# Side-chain swaps in a nanobody against a bacterial DUF1330 protein

The starting design was a nanobody (VHH) modelled against a bacterial DUF1330 domain-containing protein, where it sat across the N-terminal region and a helical patch from much later in the chain. Every structure and every effect on binding described here came from computation rather than from measurement.

Target sequence: MEIAQTPKPEQIKELMSGPEDTPVVMVNLLSFKQEADGGNEGMTGLESYSLYAGHMKKFVESKGGRFIWSGRVDSMVIGESDADFQIVALVEYPSRKAFLEIASSPHVAEIGQDRAKGLSGQWLIATTESSIQTLATK

Starting nanobody: EVQLVESGGGLVQPGGSLTLSCAASGSISSIDILAWYRQAPGKKRELVAGIYKEYLFFYMDSVKGRFTISRDNAKNSVYLQMNSLRAEDTAVYYCAAENLKDSDESYWGQGTLVTVSS

Here is the predicted structure of the unmutated complex.
Amino acid sequence: MEIAQTPKPEQIKELMSGPEDTPVVMVNLLSFKQEADGGNEGMTGLESYSLYAGHMKKFVESKGGRFIWSGRVDSMVIGESDADFQIVALVEYPSRKAFLEIASSPHVAEIGQDRAKGLSGQWLIATTESSIQTLATK
Amino acid sequence: EVQLVESGGGLVQPGGSLTLSCAASGSISSIDILAWYRQAPGKKRELVAGIYKEYLFFYMDSVKGRFTISRDNAKNSVYLQMNSLRAEDTAVYYCAAENLKDSDESYWGQGTLVTVSS
Repeated sequence: MEIAQTPKPEQIKELMSGPEDTPVVMVNLLSFKQEADGGNEGMTGLESYSLYAGHMKKFVESKGGRFIWSGRVDSMVIGESDADFQIVALVEYPSRKAFLEIASSPHVAEIGQDRAKGLSGQWLIATTESSIQTLATK
Repeated sequence: EVQLVESGGGLVQPGGSLTLSCAASGSISSIDILAWYRQAPGKKRELVAGIYKEYLFFYMDSVKGRFTISRDNAKNSVYLQMNSLRAEDTAVYYCAAENLKDSDESYWGQGTLVTVSS
């Protein structure tokens, strides 16, 4: 399975066909370039990404989002991936529409240059809080 | 409803450049997704580049850094600037417009042929 920096049209369509009136928790699995590019050379990929992440956190929170949890990946305990995921972050948005409005805003386009220069790619997974028992009875 | 007409295709040498244009019959300002797709002979149609609204851009990996999509709402037009063209870029290129609210609503042009040949 491949990492990417941006979604495809069909992924945007599928996101917007999901639950509309519930919070969404976005699961980020992030992989960084060893060295940033595009004018940020001399920084690590994570350092460049961090410039974006600081502004993004404030912006997301101003729009009703919440950073639930983040952590450094220490090891892969089960499974294998060609991508070297280095950080996991869980970010809650008020709705899928709110997420997409934030992600497609002119502010994020401006600060997102530092993300693009530092990020090798990611998985971004939309989830709704639930339990295995609830899902099994669906 | 929107009708789309592509233009700007043609024969070009490897390493050359072309600009594709897509003229819309109506306003594109309310269109959620504008994109260019391509289909080479014997291959499935594939996304080349797209824009969600005005600021979220998509590119397939093989064209990233070489191709640039843009939109001009005042001219109701979408463009694809193609630089450093390669033989594998030879295909019919299609402009597409898609809206999320009606989920299955999409509009396609007739296509314009790009041939990259030495």

Residues are numbered sequentially along each chain, not by an antibody scheme.

CDR2 supplied much of the interface. Binder Y52 lay against target I12, L100 and S104, binder Y55 covered target S105, P106 and A109, and binder L56 touched target S104. Binder F58 rested on target P7, P9 and I12, and that same P9 also met binder I33 in CDR1 and L47 in the framework.

In CDR3, binder L100 lay against target I12, K13 and M16, while binder E98 formed a salt bridge with target K13. Binder framework residue K64 hydrogen-bonded to target Q5, and binder D61 sat near the like charge of target E2.

## 1. Mutant Y55K

The CDR2 swap Y55K was predicted to weaken binding sharply relative to the starting design. The tyrosine had covered target S105, P106 and A109, a patch of small, uncharged residues that probably offered little to a flexible, charged lysine. The mutant could not be placed reliably on the target, so its own contacts were unknown, and it was dropped.

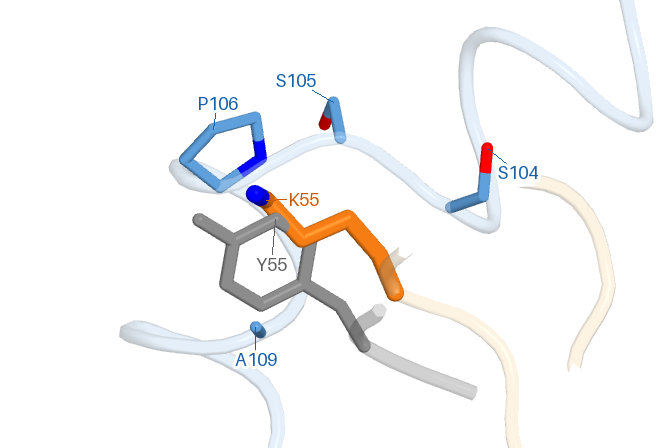
Y55K is shown with the old side chain in gray, the new one in orange, and target S104, S105, P106 and A109 in blue. The close-ups each come from a single predicted structure, whose polar contacts are dashed; the description keeps to bonds found in a majority of the models.

## 2. Mutant Y55G

Removing the same side chain with Y55G was also predicted to weaken binding greatly. No dependable bound structure emerged. Glycine has nothing to replace the ring's contact with the target and may also loosen the loop. The starting design remained the running best.

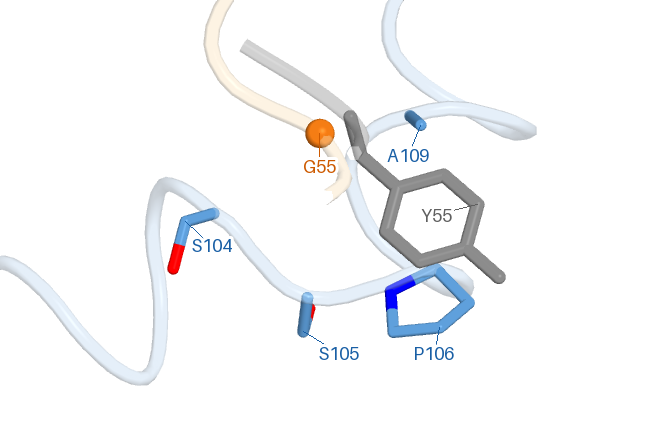
Y55G is shown beside target S104, S105, P106 and A109.

## 3. Mutant Y55L

With Y55L, predicted binding again weakened by a large margin, and the swap was discarded. The mutant's position on the target was uncertain, but the result suggested that hydrophobicity alone was insufficient here. A branched leucine may fit over target P106 less well than a flat ring.

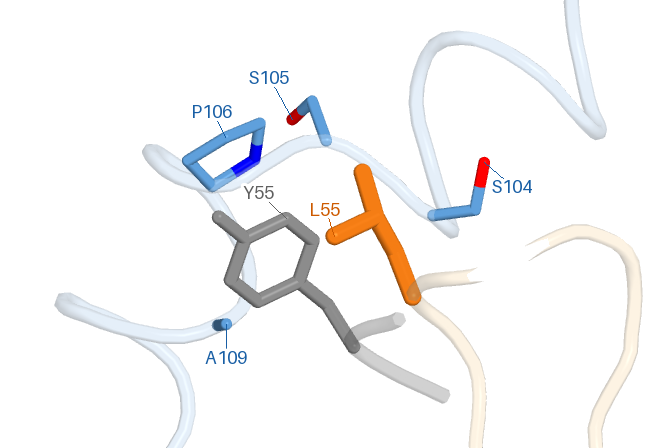
Y55L appears with target S104, S105, P106 and A109.

## 4. Mutant Y52S

Y52S, elsewhere in CDR2, was predicted to weaken binding severely and was not kept. Binder Y52 had linked the two parts of the site, reaching target I12 on one side and target L100 and S104 on the other. Serine was presumably too short to span them, although no trustworthy pose was available to confirm this.

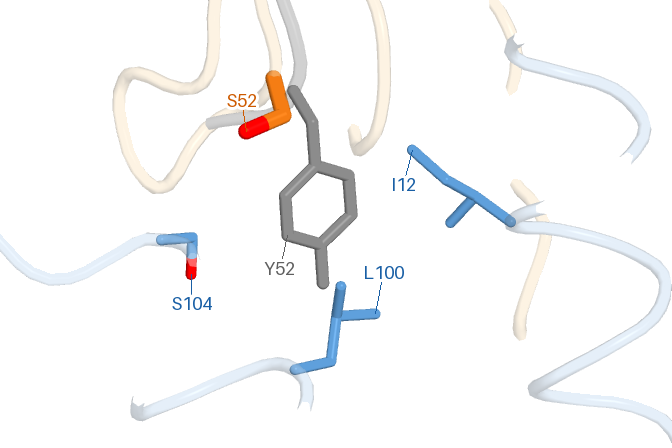
Y52S is laid onto the earlier design's pose, with target I12, L100 and S104.

## 5. Mutant Y55T

The swap Y55T left predicted binding about the same. Threonine gave up the ring's contacts with target S105 and P106, kept target A109, and hydrogen-bonded to the backbone of target S104. Nearby, binder L56 reached target A103 and the backbone of binder F57 bonded to target T6, while binder F58 lost target I12.

The new contacts may have offset the loss of the ring, since threonine carries a hydroxyl close to its backbone that lysine, glycine and leucine lack. The starting design stayed the running best.

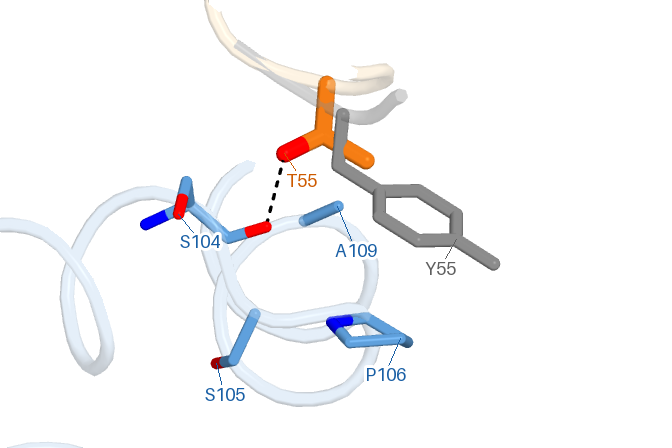
Y55T is drawn next to target S104, S105, P106 and A109.

## 6. Mutant S106D

In binder CDR3, S106D was predicted to strengthen binding. The serine had made no consistent contact with the target, whereas the aspartate formed a salt bridge with target K13. The gain likely came from adding a complementary charge at a position with no contact to sacrifice. This mutant became the running best.

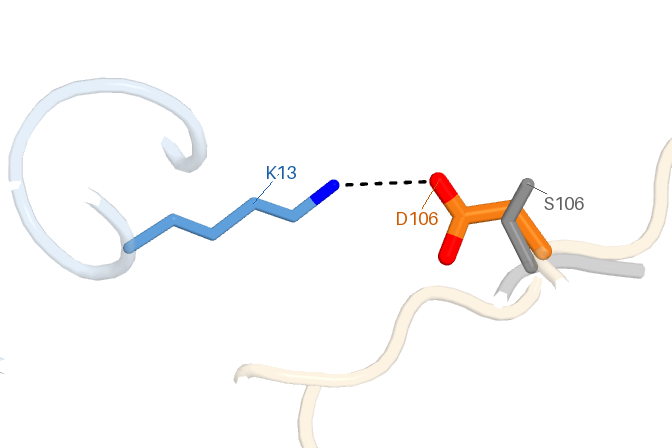
S106D is shown with target K13.

## 7. Mutant E98M

Adding the CDR3 swap E98M strengthened predicted binding further. The glutamate had lain against target K13 and formed a salt bridge with it, while the methionine only grazed target P9. Elsewhere, binder framework residue Y37 gained a hydrogen bond to target E10, and binder Y52 lost contact with target I12.

Methionine's own contact did not explain the gain. With binder D106 already paired to target K13, another acid may have been dispensable, and removing it may have eased the approach of the acidic target E10. The running best now carried S106D and E98M.

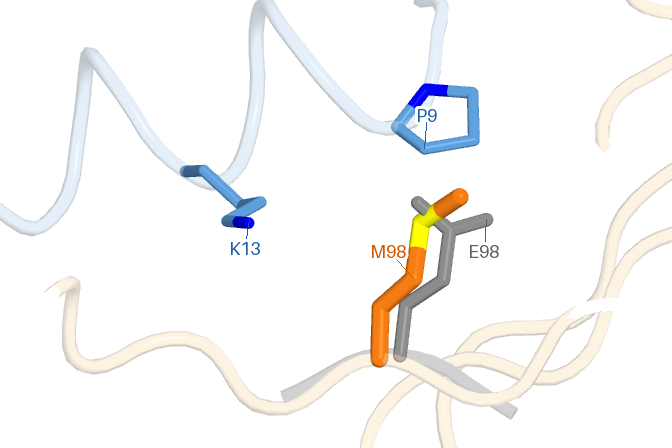
E98M is shown with target P9 and K13.

## 8. Mutant L100V

Shortening a binder CDR3 side chain with L100V made little difference to predicted binding. Leucine had touched target I12, K13 and M16, of which valine retained only M16. Binder Y52 regained target I12, which may have compensated. The swap was not carried forward.

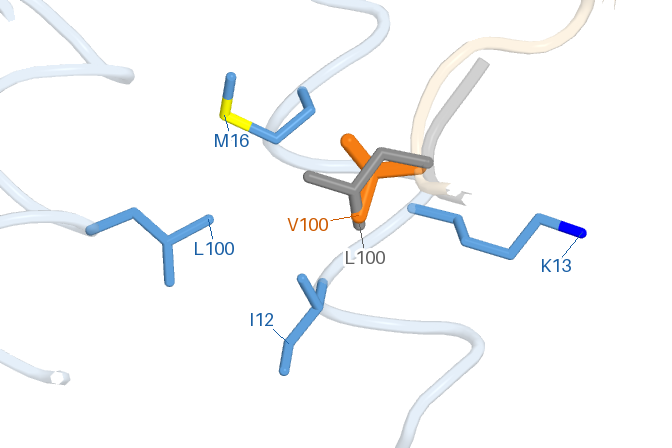
Binder L100V appears with target I12, K13, M16 and the target's own L100.

## 9. Mutant N99G

Predicted binding was essentially unchanged by N99G in CDR3. Asparagine and glycine alike only brushed target K13, so the side chain seemed to contribute little. Neighbouring binder L100 lost its contacts with target I12 and K13 at no evident cost, and the running best stood.

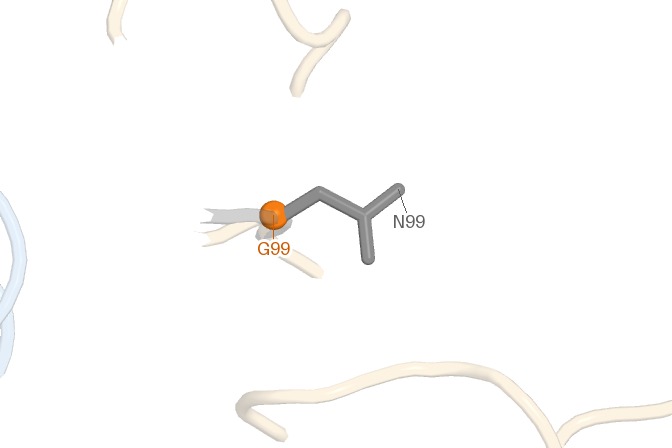
N99G is shown with no target residue close enough to be drawn.

## 10. Mutant I33T

The CDR1 swap I33T was predicted to weaken binding. Both side chains rested on target P9. The mutant even gained contacts, from binder Y52 to target I12 and from binder L56 to target P7, along with a backbone hydrogen bond from binder F57 to target T6.

The contacts therefore did not account for the loss. Possibly the smaller, more polar threonine was a poorer partner for the nonpolar proline ring. Isoleucine was retained.

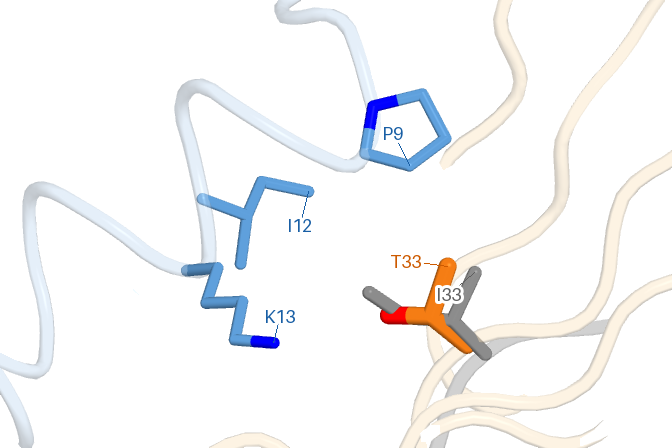
I33T is drawn with target P9, I12 and K13.

## 11. Mutant F58M

Stronger binding was predicted for F58M in CDR2. Phenylalanine had touched target P7, P9 and I12, and methionine kept these while extending to target T6 and K8. Binder Y52 also recovered its contact with target I12.

A flexible, unbranched side chain probably followed this stretch of the target, where a loop enters a helix, more closely than a rigid ring could. F58M joined S106D and E98M in the running best.

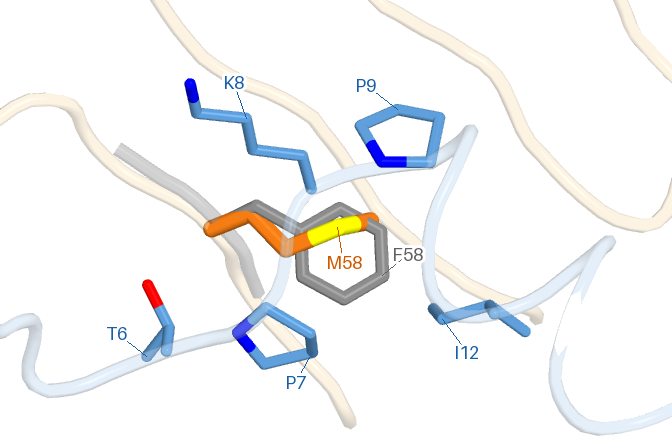
F58M is shown alongside target T6, P7, K8, P9 and I12.

## 12. Mutant L100V with M58 present

On the updated running best, the binder swap L100V again left predicted binding about level. Valine touched target K13 and M16 but lacked leucine's contact with target I12, and a backbone hydrogen bond from binder Y59 to target T6 was lost. Both valine mutants preserved the contact with target M16, which may be what this position chiefly needed. Leucine stayed in place.

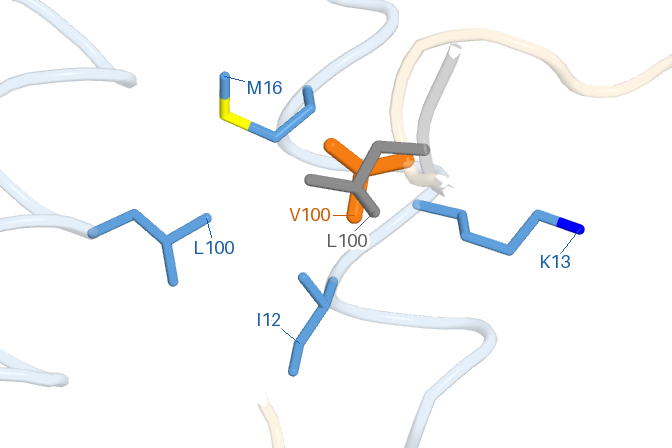
Binder L100V is shown with target I12, K13, M16 and L100.

## 13. Mutant Y55G with M58 present

When Y55G was applied to the running best, it was predicted to weaken binding greatly, as it had been in the starting design. Where tyrosine had covered target S105, P106 and A109, glycine made only glancing contact with target A103, S104 and A109. The swaps accumulated elsewhere apparently could not make up for leaving this patch uncovered, and the mutant was dropped.

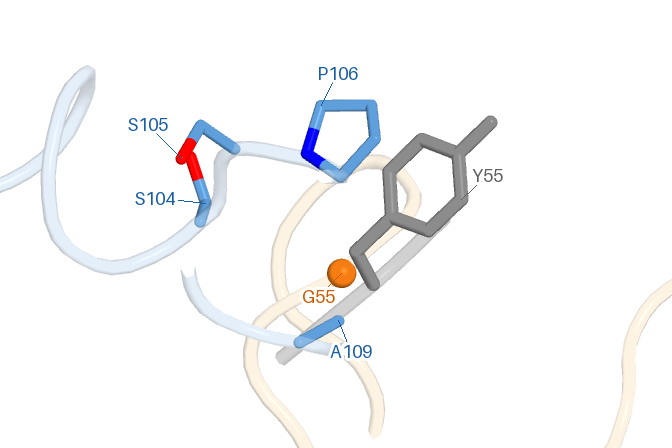
Y55G is drawn with target S104, S105, P106 and A109.

## 14. Mutant Y55W

Enlarging the ring with Y55W was predicted neither to strengthen nor to weaken binding appreciably. Tryptophan lay over target S105, P106 and A109, just as tyrosine had. Aromatic faces commonly sit well against proline, and either ring seemed sufficient here. The running best kept its tyrosine.

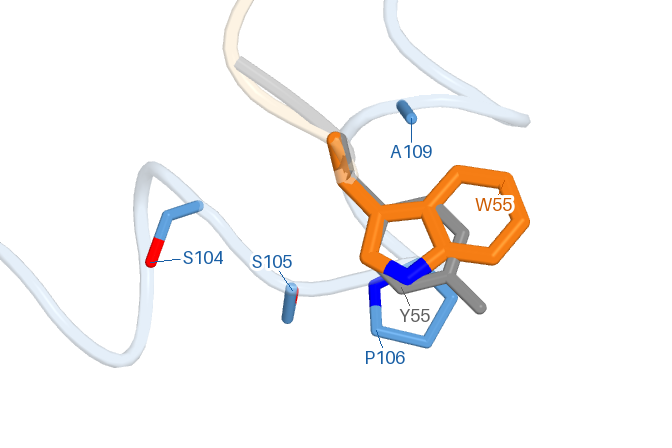
Y55W appears beside target S104, S105, P106 and A109.

## 15. Mutant Y59N

The CDR2 swap Y59N had no clear effect on predicted binding. Both residues hydrogen-bonded to target T6 through the backbone, which probably explained why the side chain could vary. Binder K64 came close to the like charge of target K33, without an evident net penalty. The swap was not adopted.

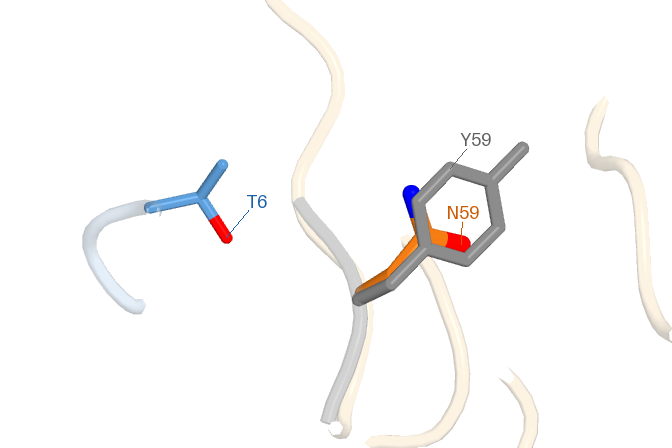
Y59N is shown with target T6.

## The overall best design

The best design was mutant 11, which carried F58M, E98M and S106D. It was predicted to bind far more strongly than the starting design, and its interface was modelled with confidence.

Final nanobody: EVQLVESGGGLVQPGGSLTLSCAASGSISSIDILAWYRQAPGKKRELVAGIYKEYLFMYMDSVKGRFTISRDNAKNSVYLQMNSLRAEDTAVYYCAAMNLKDSDEDYWGQGTLVTVSS

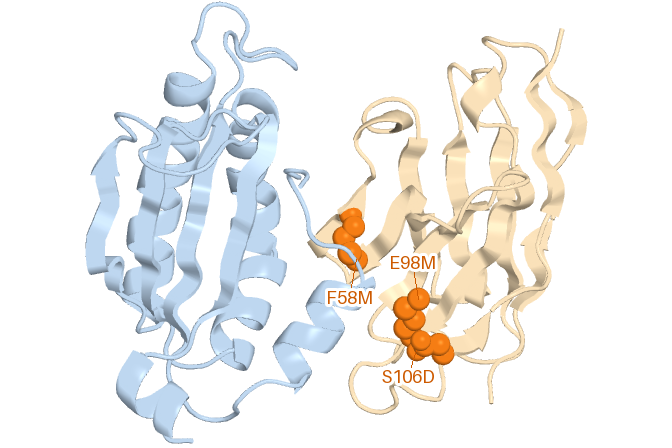
The whole final complex is shown with the target in pale blue, the binder in pale orange, and the side chains that differ from the start as orange spheres.

## What this target wants from a binder

The predictions favored a binder whose CDR2 covered both parts of the site. At binder position 52, that meant a tyrosine bridging target I12, L100 and S104. At binder position 55, it meant tyrosine or tryptophan over target S105, P106 and A109, or a threonine bonded to the target backbone.

Around target P9, the predictions favored nonpolar side chains, with isoleucine at binder position 33 and methionine ahead of phenylalanine at 58. Binder position 100 accepted leucine or valine against target M16. The preferred partner for target K13 was an aspartate at binder position 106. With that in place, methionine outranked glutamate at binder position 98, and binder Y37 bonded to target E10. Binder positions 59 and 99 tolerated the smaller residues tried.

The changes to avoid, according to the predictions, were serine at binder position 52, lysine, glycine or leucine at 55 and, less severely, threonine at 33.